Designing a minibinder against a peptidase M15A domain protein

The target is a peptidase M15A C-terminal domain-containing protein from an unclassified member of Candidatus Gastranaerophilales; the sequence may cover just one domain. The site spans two helices, neighbouring loops and a strand, and the 63-residue binder meets it with two helices of its own. Every structure and binding outcome here is computed, and none is measured.

Target: MTHPTVTIENFTIETELQCRCGCKRYNFDNEYLIRLQAFRYLLNKGLTVTSGGRCVKHNKAVGGVDTSCHQCETKKATACDVTNGNCEEIYKKACASGLFNEVIWYVKRNIVHLGLDRNQRGNFFQINK

Starting binder: QKEREIKRKQFEDILIVLSRIASNKENINDSDLSKKERKFRDERLSELPKLSAKIKKKMAKLQ

This is the structural model for those sequences.
């Protein structure tokens, strides 16, 4: 398990960023954490992380593909799902920030996926539903 | 004191990342982009100058 070298603010490792299955795995890409912190300052409003890093078992259990940016066991995670009740604002500002190249607003679930896929050229921005 | 130095480092790290994004070094070249394509890209980065200015201001207040 890689120890983070980047100080994060306004996000709790134990309740938000580590895998929620109980394994407590925490393995995030450092630049992603910097980008997430920058986005928190850009938004200047609270954010709740509903899904952070996921171990292989948990990722499979929630229906994630093996290459998910949330997966943090065999690679460093570069995604979080967030909400604060105004996902339209979160989505629009994320898409205009340059901080993430994978931004998906799941309208019915009321969350926004903030991802940085380093193998992806260009942006994938989607309003799902 | 210690909290101030941690925050300064955080702001410095953020500014380095924002500078890289602004320089388009993470993006494909613009040599073949039309005027419309350049405008669309610029809209996708429209919040970046505001964020950069905000971080610089916050960091200046730490001194």
């Amino acid at each position: 398990m890689t120890h983070p070298t980047v100080t994060i603010e306004n996000f709790t490792i134990e309740t938000e960023l580590q895998c929620r299955c109980g394994c407590k795995r925490y393995n995030f890409d450092n630049e992603y954490l910097i980008r997430l912190q920058a986005f928190r300052y850009l938004l200047n409003k609270g954010l709740t992380v509903t899904s952070g890093g996921r171990c292989v078992k948990h990722n499979k259990a929630v229906g994630g593909v093996d290459t998910s940016c949330h997966q943090c066991e065999t690679k460093k995670a570069t995604a979080c799902d967030v909400t604060n009740g105004n996902c339209e604002e979160i989505y629009k500002k994320a898409c205009a920030s340059g901080l993430f190249n994978e931004v998906i607003w799941y309208v019915k679930r009321n969350i926004v996926h903030l991802g940085l896929d380093r193998n992806q050229r260009g942006n994938f921005f989607q309003i799902n539903k | 004191q210690k909290e101030r130095e941690i925050k300064r480092k955080q702001f410095e790290d953020i500014l380095i990342v924002l500078s890289r994004i602004a320089s388009n070094k993470e993006n494909i070249n613009d040599s073949d982009l039309s005027k419309k394509e350049r405008k669309f890209r610029d809209e996708r980065l429209s919040e970046l100058p505001k964020l950069s200015a905000k971080i610089k201001k916050k960091m200046a207040k730490l001194q």

Initially, the binder's first helix runs from target T7 and E9, across I34, A38 and Y41, to E31 and R35. Its second helix also meets target Y41, along with L42 and A96. Each mutant carries two binder substitutions and is compared with the incumbent, the best design so far, which stays in place unless a replacement is stated.

1. Relative to the starting design, R44I/K54S makes a poorer predicted binder. Binder position 44 leaves target F125 for K93, A96 and S97. The binder's K54 had hydrogen-bonded to the backbone of target Y41, whereas the short serine makes no steady contact. Packing against target R35, A38 and L42 also thins, so the cost may be spread across the interface.

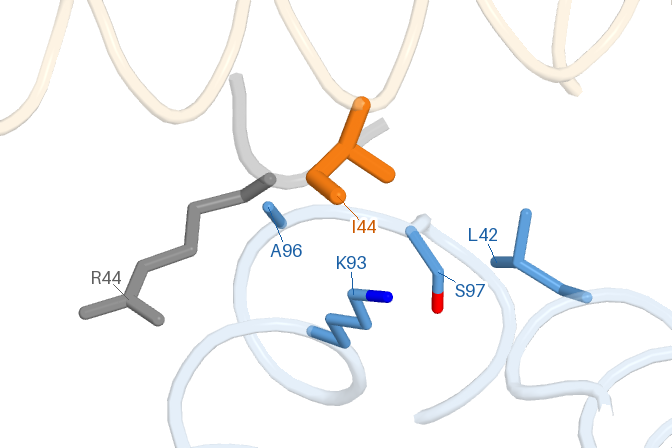
R44I near target L42, K93, A96 and S97, with the old binder laid onto the new pose; close-ups show old side chains in gray, new ones in orange and target residues in blue. Here and below, any dashes link polar atoms that lie close in one sampled model; only those that persist from model to model count as bonds in the text.

2. The modelled grip of E26R/E47V neither tightens nor loosens appreciably. Binder position 26 makes no steady contact with either charge. At 47, valine keeps glutamate's packing on target L42 but loses its contacts with A96, including a backbone hydrogen bond. New contacts from binder F40 to target F125 and binder R44 to target G98 may compensate.

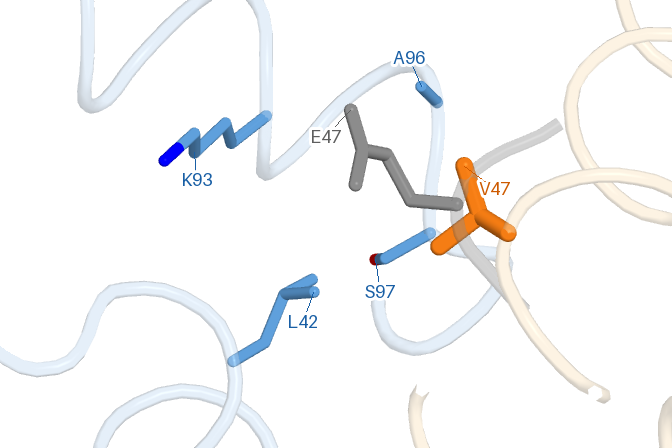
E47V beside target L42, K93, A96 and S97.

3. I21Q/K58F greatly weakens predicted binding. Binder I21 had packed against target R35, G98 and L99; glutamine hydrogen-bonds to R35 and the G98 backbone but leaves L99, and binder V17 loses target E31 and R35. Position 58 touches target Y41 before and after. Polar groups pay to shed water, so the new hydrogen bonds may be a poor trade for nonpolar packing.

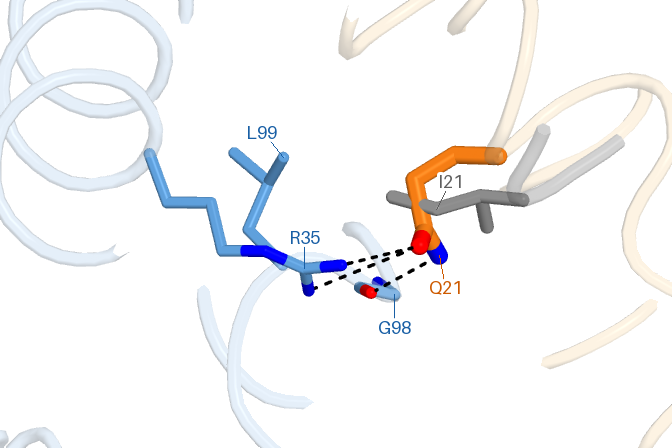
I21Q among target R35, G98 and L99.

4. K7Y/I14Y is worth a look because it severely impairs predicted binding. No reliable pose emerges, so only the old contacts can guide us. Binder K7 formed a salt bridge with target E9, which tyrosine cannot do. Binder I14 nestled among target I34, Q37, A38 and Y41, where a large ring plausibly does not fit.

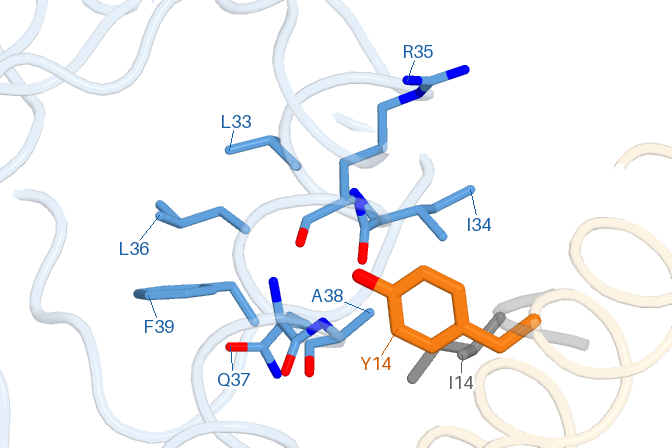
I14Y beside target residues L33 through F39, with the variant laid onto the earlier design's pose.

5. F11M/L48S shows sharply reduced predicted binding, again without a dependable pose. Binder F11 lay against target Y41, and flexible methionine may replace that flat ring poorly. Binder L48 only grazed target A96 and S97, though a leucine can also support the binder's own fold.

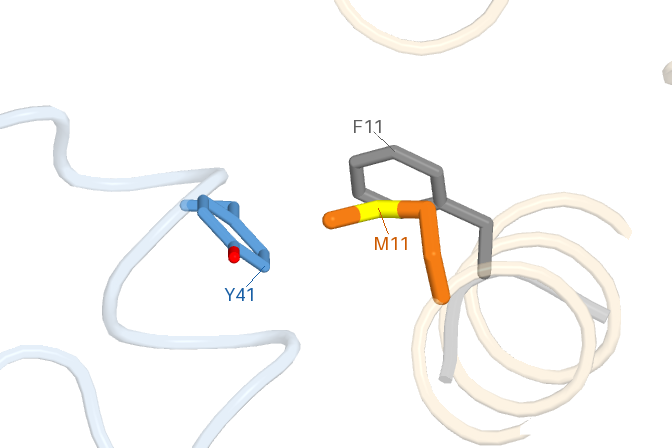
F11M next to target Y41.

6. Built into the incumbent, E26Q/L51I loosens predicted binding. Binder position 26 still has no steady partner. Binder L51 reached target A38, Y41 and L42, but isoleucine retains only L42. The two side chains are equal in size, so the likely issue is shape: isoleucine branches closer to the backbone.

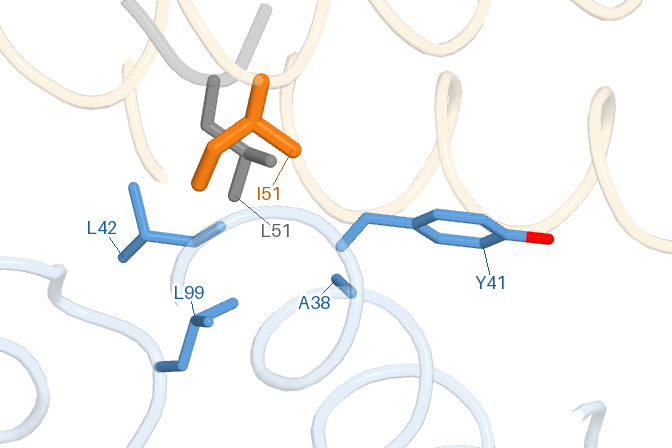
L51I near target A38, Y41, L42 and L99.

7. Relative to the incumbent, F11T/I28Q makes a far poorer predicted binder. Threonine gives up the contact of binder F11 with target Y41, while position 28, in a binder loop, has no steady target contact either way. The pose shifts, and the salt bridge to target E9 breaks. Losing the ring is a plausible cause, though I28 could matter internally.

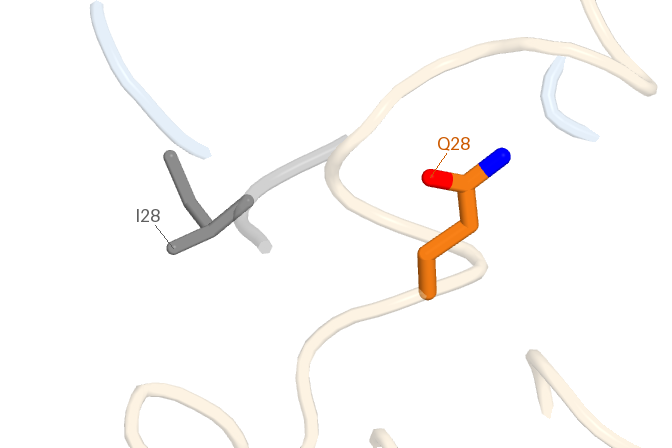
I28Q, with the old binder laid onto the new pose and no target residue close enough to draw.

8. The modelled grip of I6R/E47V tightens, and this mutant becomes the incumbent. Arginine lies against target T7 as isoleucine did, and valine again keeps target L42 while giving up A96. Binder K7 adds packing on target E9, and binder F40 meets target C95. Since E47V with E26R made little difference, I6R may contribute, but the contacts offer no clear explanation.

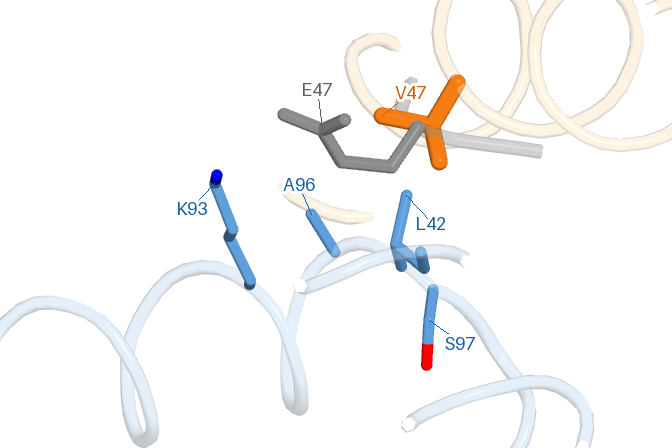
E47V with target L42, K93, A96 and S97.

9. K7R/L51G drastically weakens predicted binding and leaves the pose uncertain. Arginine retains the charge with which binder K7 paired with target E9, although its geometry differs. Glycine removes the side chain that covered target Y41 and L42, and it tends to destabilize helices, making L51G the more obvious suspect.

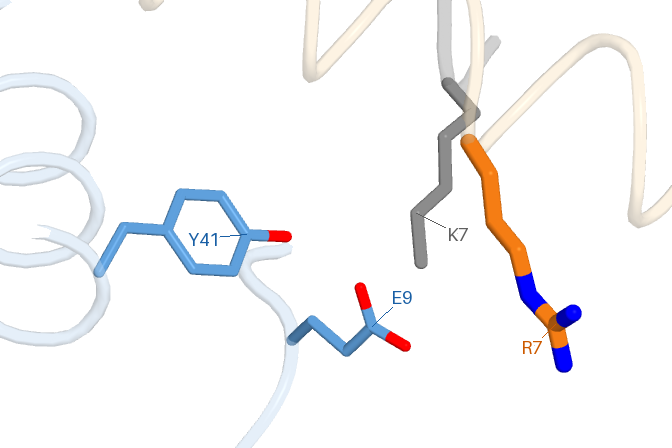
K7R near target E9 and Y41.

10. K25F/R44H deserves a look because it greatly improves predicted binding, and it becomes the incumbent, retaining I6R/E47V. Binder K25 had no steady contact, whereas phenylalanine rests on target G98. Binder R44 had been lying against target S97 and G98; histidine keeps both, adds A96, and hydrogen-bonds to the backbones of A96 and G98. Binder V47 gains target A96 and S97, and binder L51 regains target A38, although some first-helix contacts lapse. Small target residues leave their backbone accessible, which probably suits a compact polar ring.

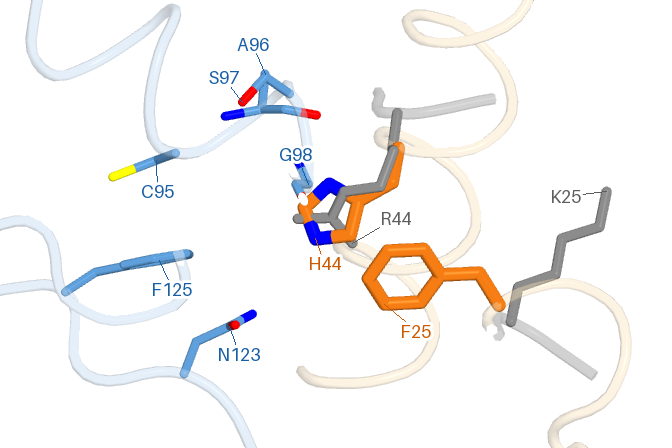
R44H and K25F beside target C95, A96, S97, G98, N123 and F125.

11. I14F/V47A shows much reduced predicted binding, with no trustworthy pose. Phenylalanine may crowd the space binder I14 filled among target I34, A38 and Y41, echoing I14Y. Alanine probably falls short of target L42, A96 and S97, which binder V47 covered. Either change could be responsible.

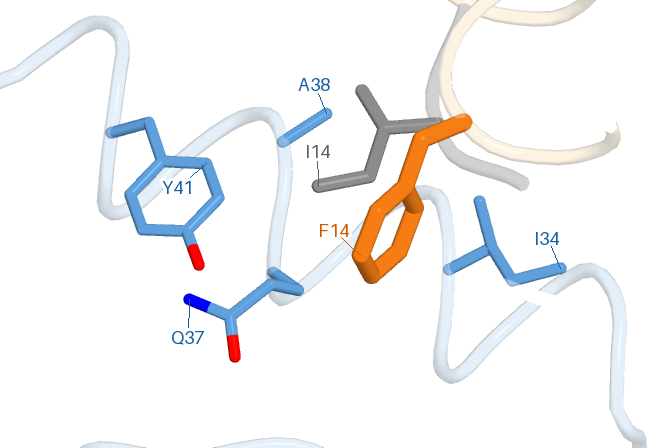
I14F among target I34, Q37, A38 and Y41.

12. Introduced into the incumbent, Q10W/F25K markedly loosens predicted binding. Binder Q10 had hydrogen-bonded to the target T7 backbone and touched E9; tryptophan instead leans on target I8 and Q37. Restoring lysine at 25 forfeits target G98. Binder K7 also stops packing on target E9, suggesting that the added bulk unsettles this edge.

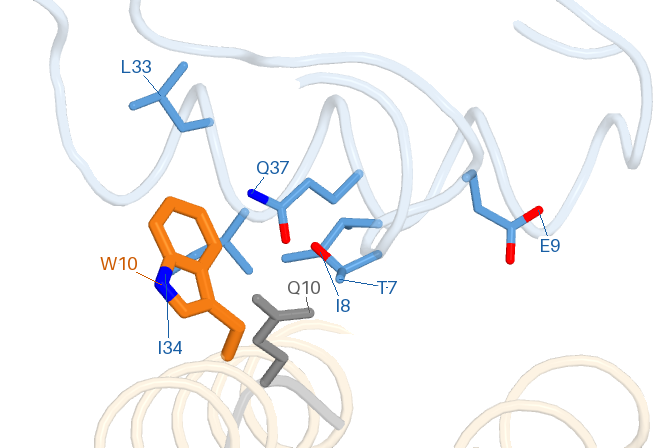
Q10W near target T7, I8, E9, L33, I34 and Q37.

13. Relative to the incumbent, E43Y/K58E makes a much poorer predicted binder that cannot be placed with confidence. Binder E43 lay against target A96, where tyrosine may be too bulky. Binder K58 lay against target Y41, and glutamate both shortens that side chain and reverses its charge. Their effects cannot be separated.

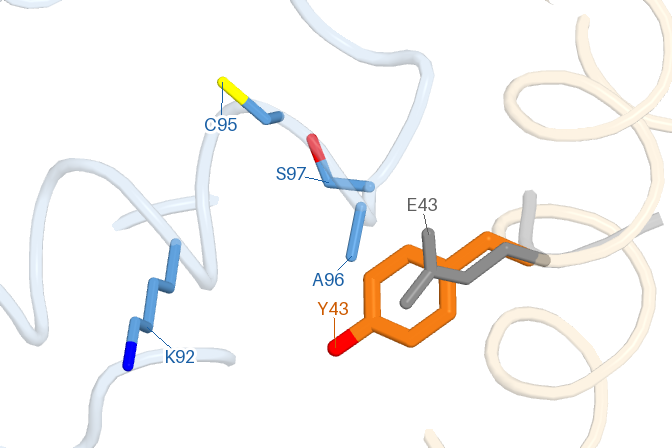
E43Y beside target K92, C95, A96 and S97, with the variant laid onto the earlier design's pose.

14. The modelled grip of R6Y/D13E loosens greatly, and no firm pose remains. Binder R6 only brushed target T7 in the incumbent, while binder D13 sat against target I34. Together the substitutions remove a positive charge and lengthen an acid beside a nonpolar residue, but these modest contacts hardly explain so large an effect.

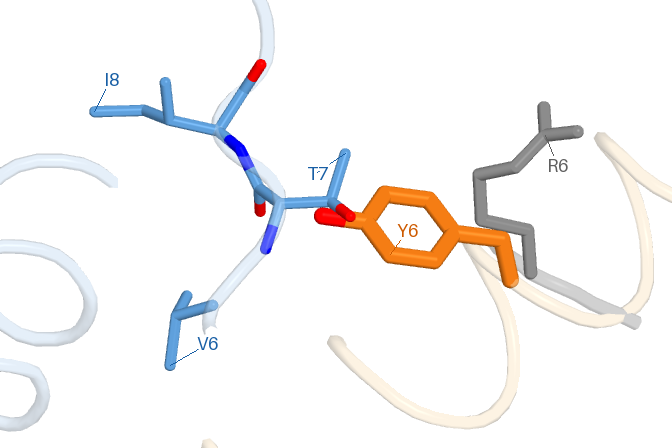
R6Y near target V6, T7 and I8, with the variant laid onto the earlier design's pose.

15. K7I/F25A leaves predicted binding essentially unchanged. Isoleucine gives up the salt bridge and scarcely reaches target E9. Alanine loses target G98, but binder I21 picks up G98 and L99, perhaps compensating. Binder H44 also loses its hydrogen bond to target A96. Neither the salt bridge nor F25 appears essential, which hints, without proving it, that H44 supplied much of the gain in mutant 10.

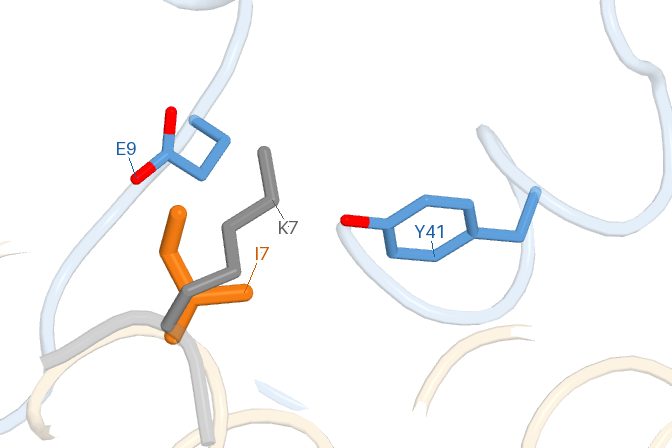
K7I near target E9 and Y41.

16. F11Y/H44Y merits a look because it badly impairs predicted binding, leaving no credible pose. A hydroxyl is added to the binder ring that met target Y41. At 44, tyrosine is longer than histidine and lacks its ring nitrogens, so it probably cannot reproduce the hydrogen bonds to target A96 and G98. Staying aromatic at both positions is not enough.

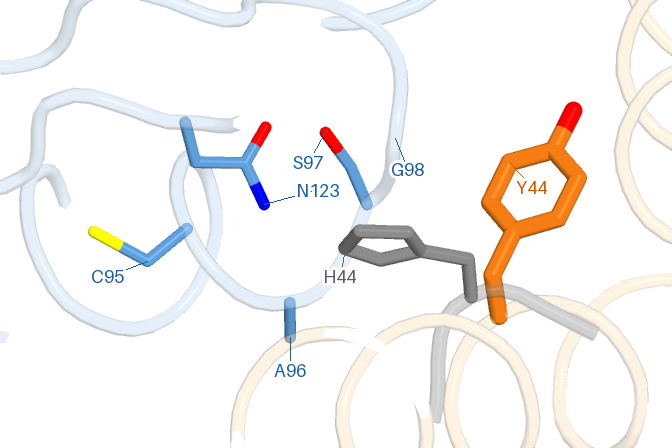
H44Y beside target C95, A96, S97, G98 and N123, with the variant laid onto the earlier design's pose.

17. D13E/I21T shows heavily reduced predicted binding and an unresolved pose. Threonine puts a smaller, polar group where binder I21 packed on target R35, recalling I21Q. The longer acid beside target I34 has also appeared before, in mutant 14. Both substitutions are therefore suspect, and neither is isolated.

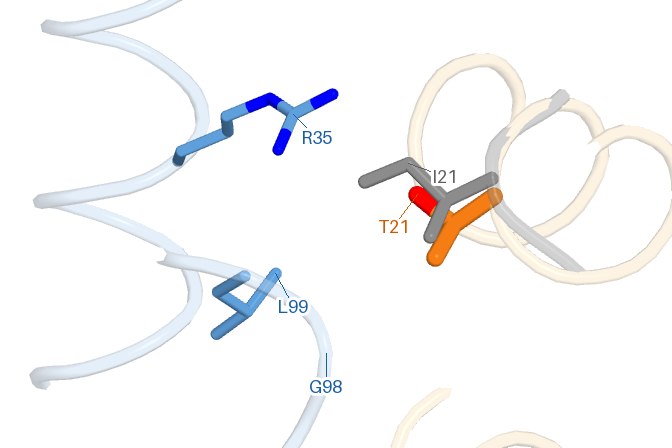
I21T near target R35, G98 and L99, with the variant laid onto the earlier design's pose.

18. Engineered into the incumbent, K7R/F25L substantially loosens predicted binding. The pose shifts, with arginine losing target E9 and leucine losing target G98. Binder H44 also loses its hydrogen bonds to the target backbone. Because isoleucine and alanine were tolerated at these positions, the missing E9 and G98 contacts alone seem insufficient; the new side chains may favor a different placement.

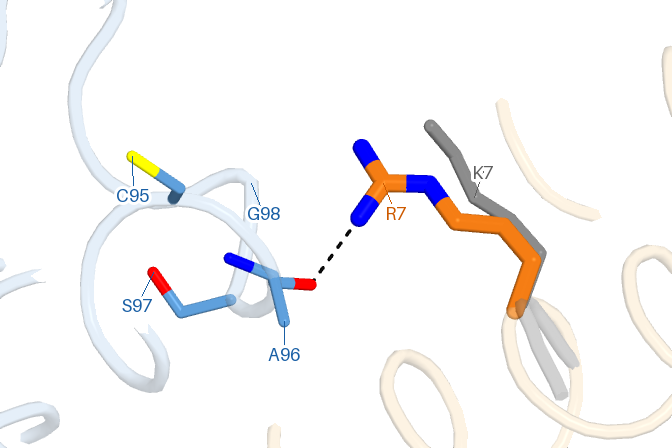
K7R with target C95, A96, S97 and G98 drawn and the old binder laid onto the new pose.

The best design overall is mutant 10, which carries I6R/K25F/R44H/E47V. It is predicted to bind far better than the starting design, and its interface is modelled with confidence.

Final binder: QKERERKRKQFEDILIVLSRIASNFENINDSDLSKKERKFRDEHLSVLPKLSAKIKKKMAKLQ

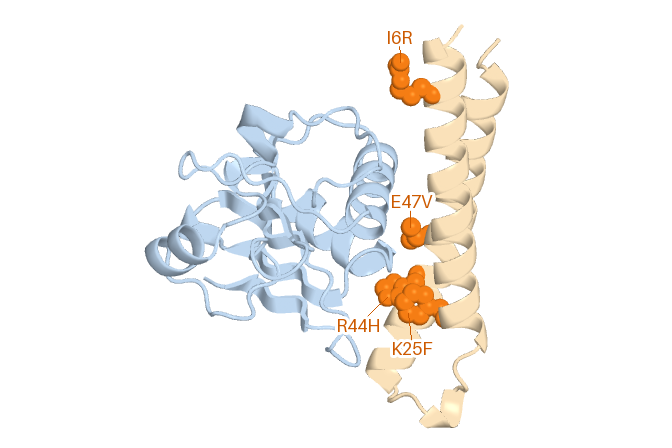
The final complex, with the target pale blue, the binder pale orange and side chains that differ from the start as orange spheres.

The predictions favor a closely fitted nonpolar centre over target I34, A38, Y41 and L42, although paired substitutions make each position's preference an inference. That means phenylalanine at binder position 11, isoleucine at 14 and leucine at 51, with isoleucine at 21 against target R35. At target A96 through G98, they favor binder H44, whose compact ring can hydrogen-bond to backbone, with V47 alongside.

Around this centre, the favored design keeps binder Q10 on the target T7 backbone, D13 and V17 on target I34, R20 paired with target E31, and K54, I55 and K58 around target Y41. Binder R6 accompanies a predicted gain for unclear reasons, while K7 and F25 can give way together to isoleucine and alanine.

The predictions argue against aromatic rings at binder position 14, polar residues at 21, glycine or isoleucine at 51, and replacing F11 or H44 casually. Even conservative changes such as K7R, D13E and F11Y appear only in much poorer mutants, so this target seems to favor exact side-chain shape over general chemical resemblance.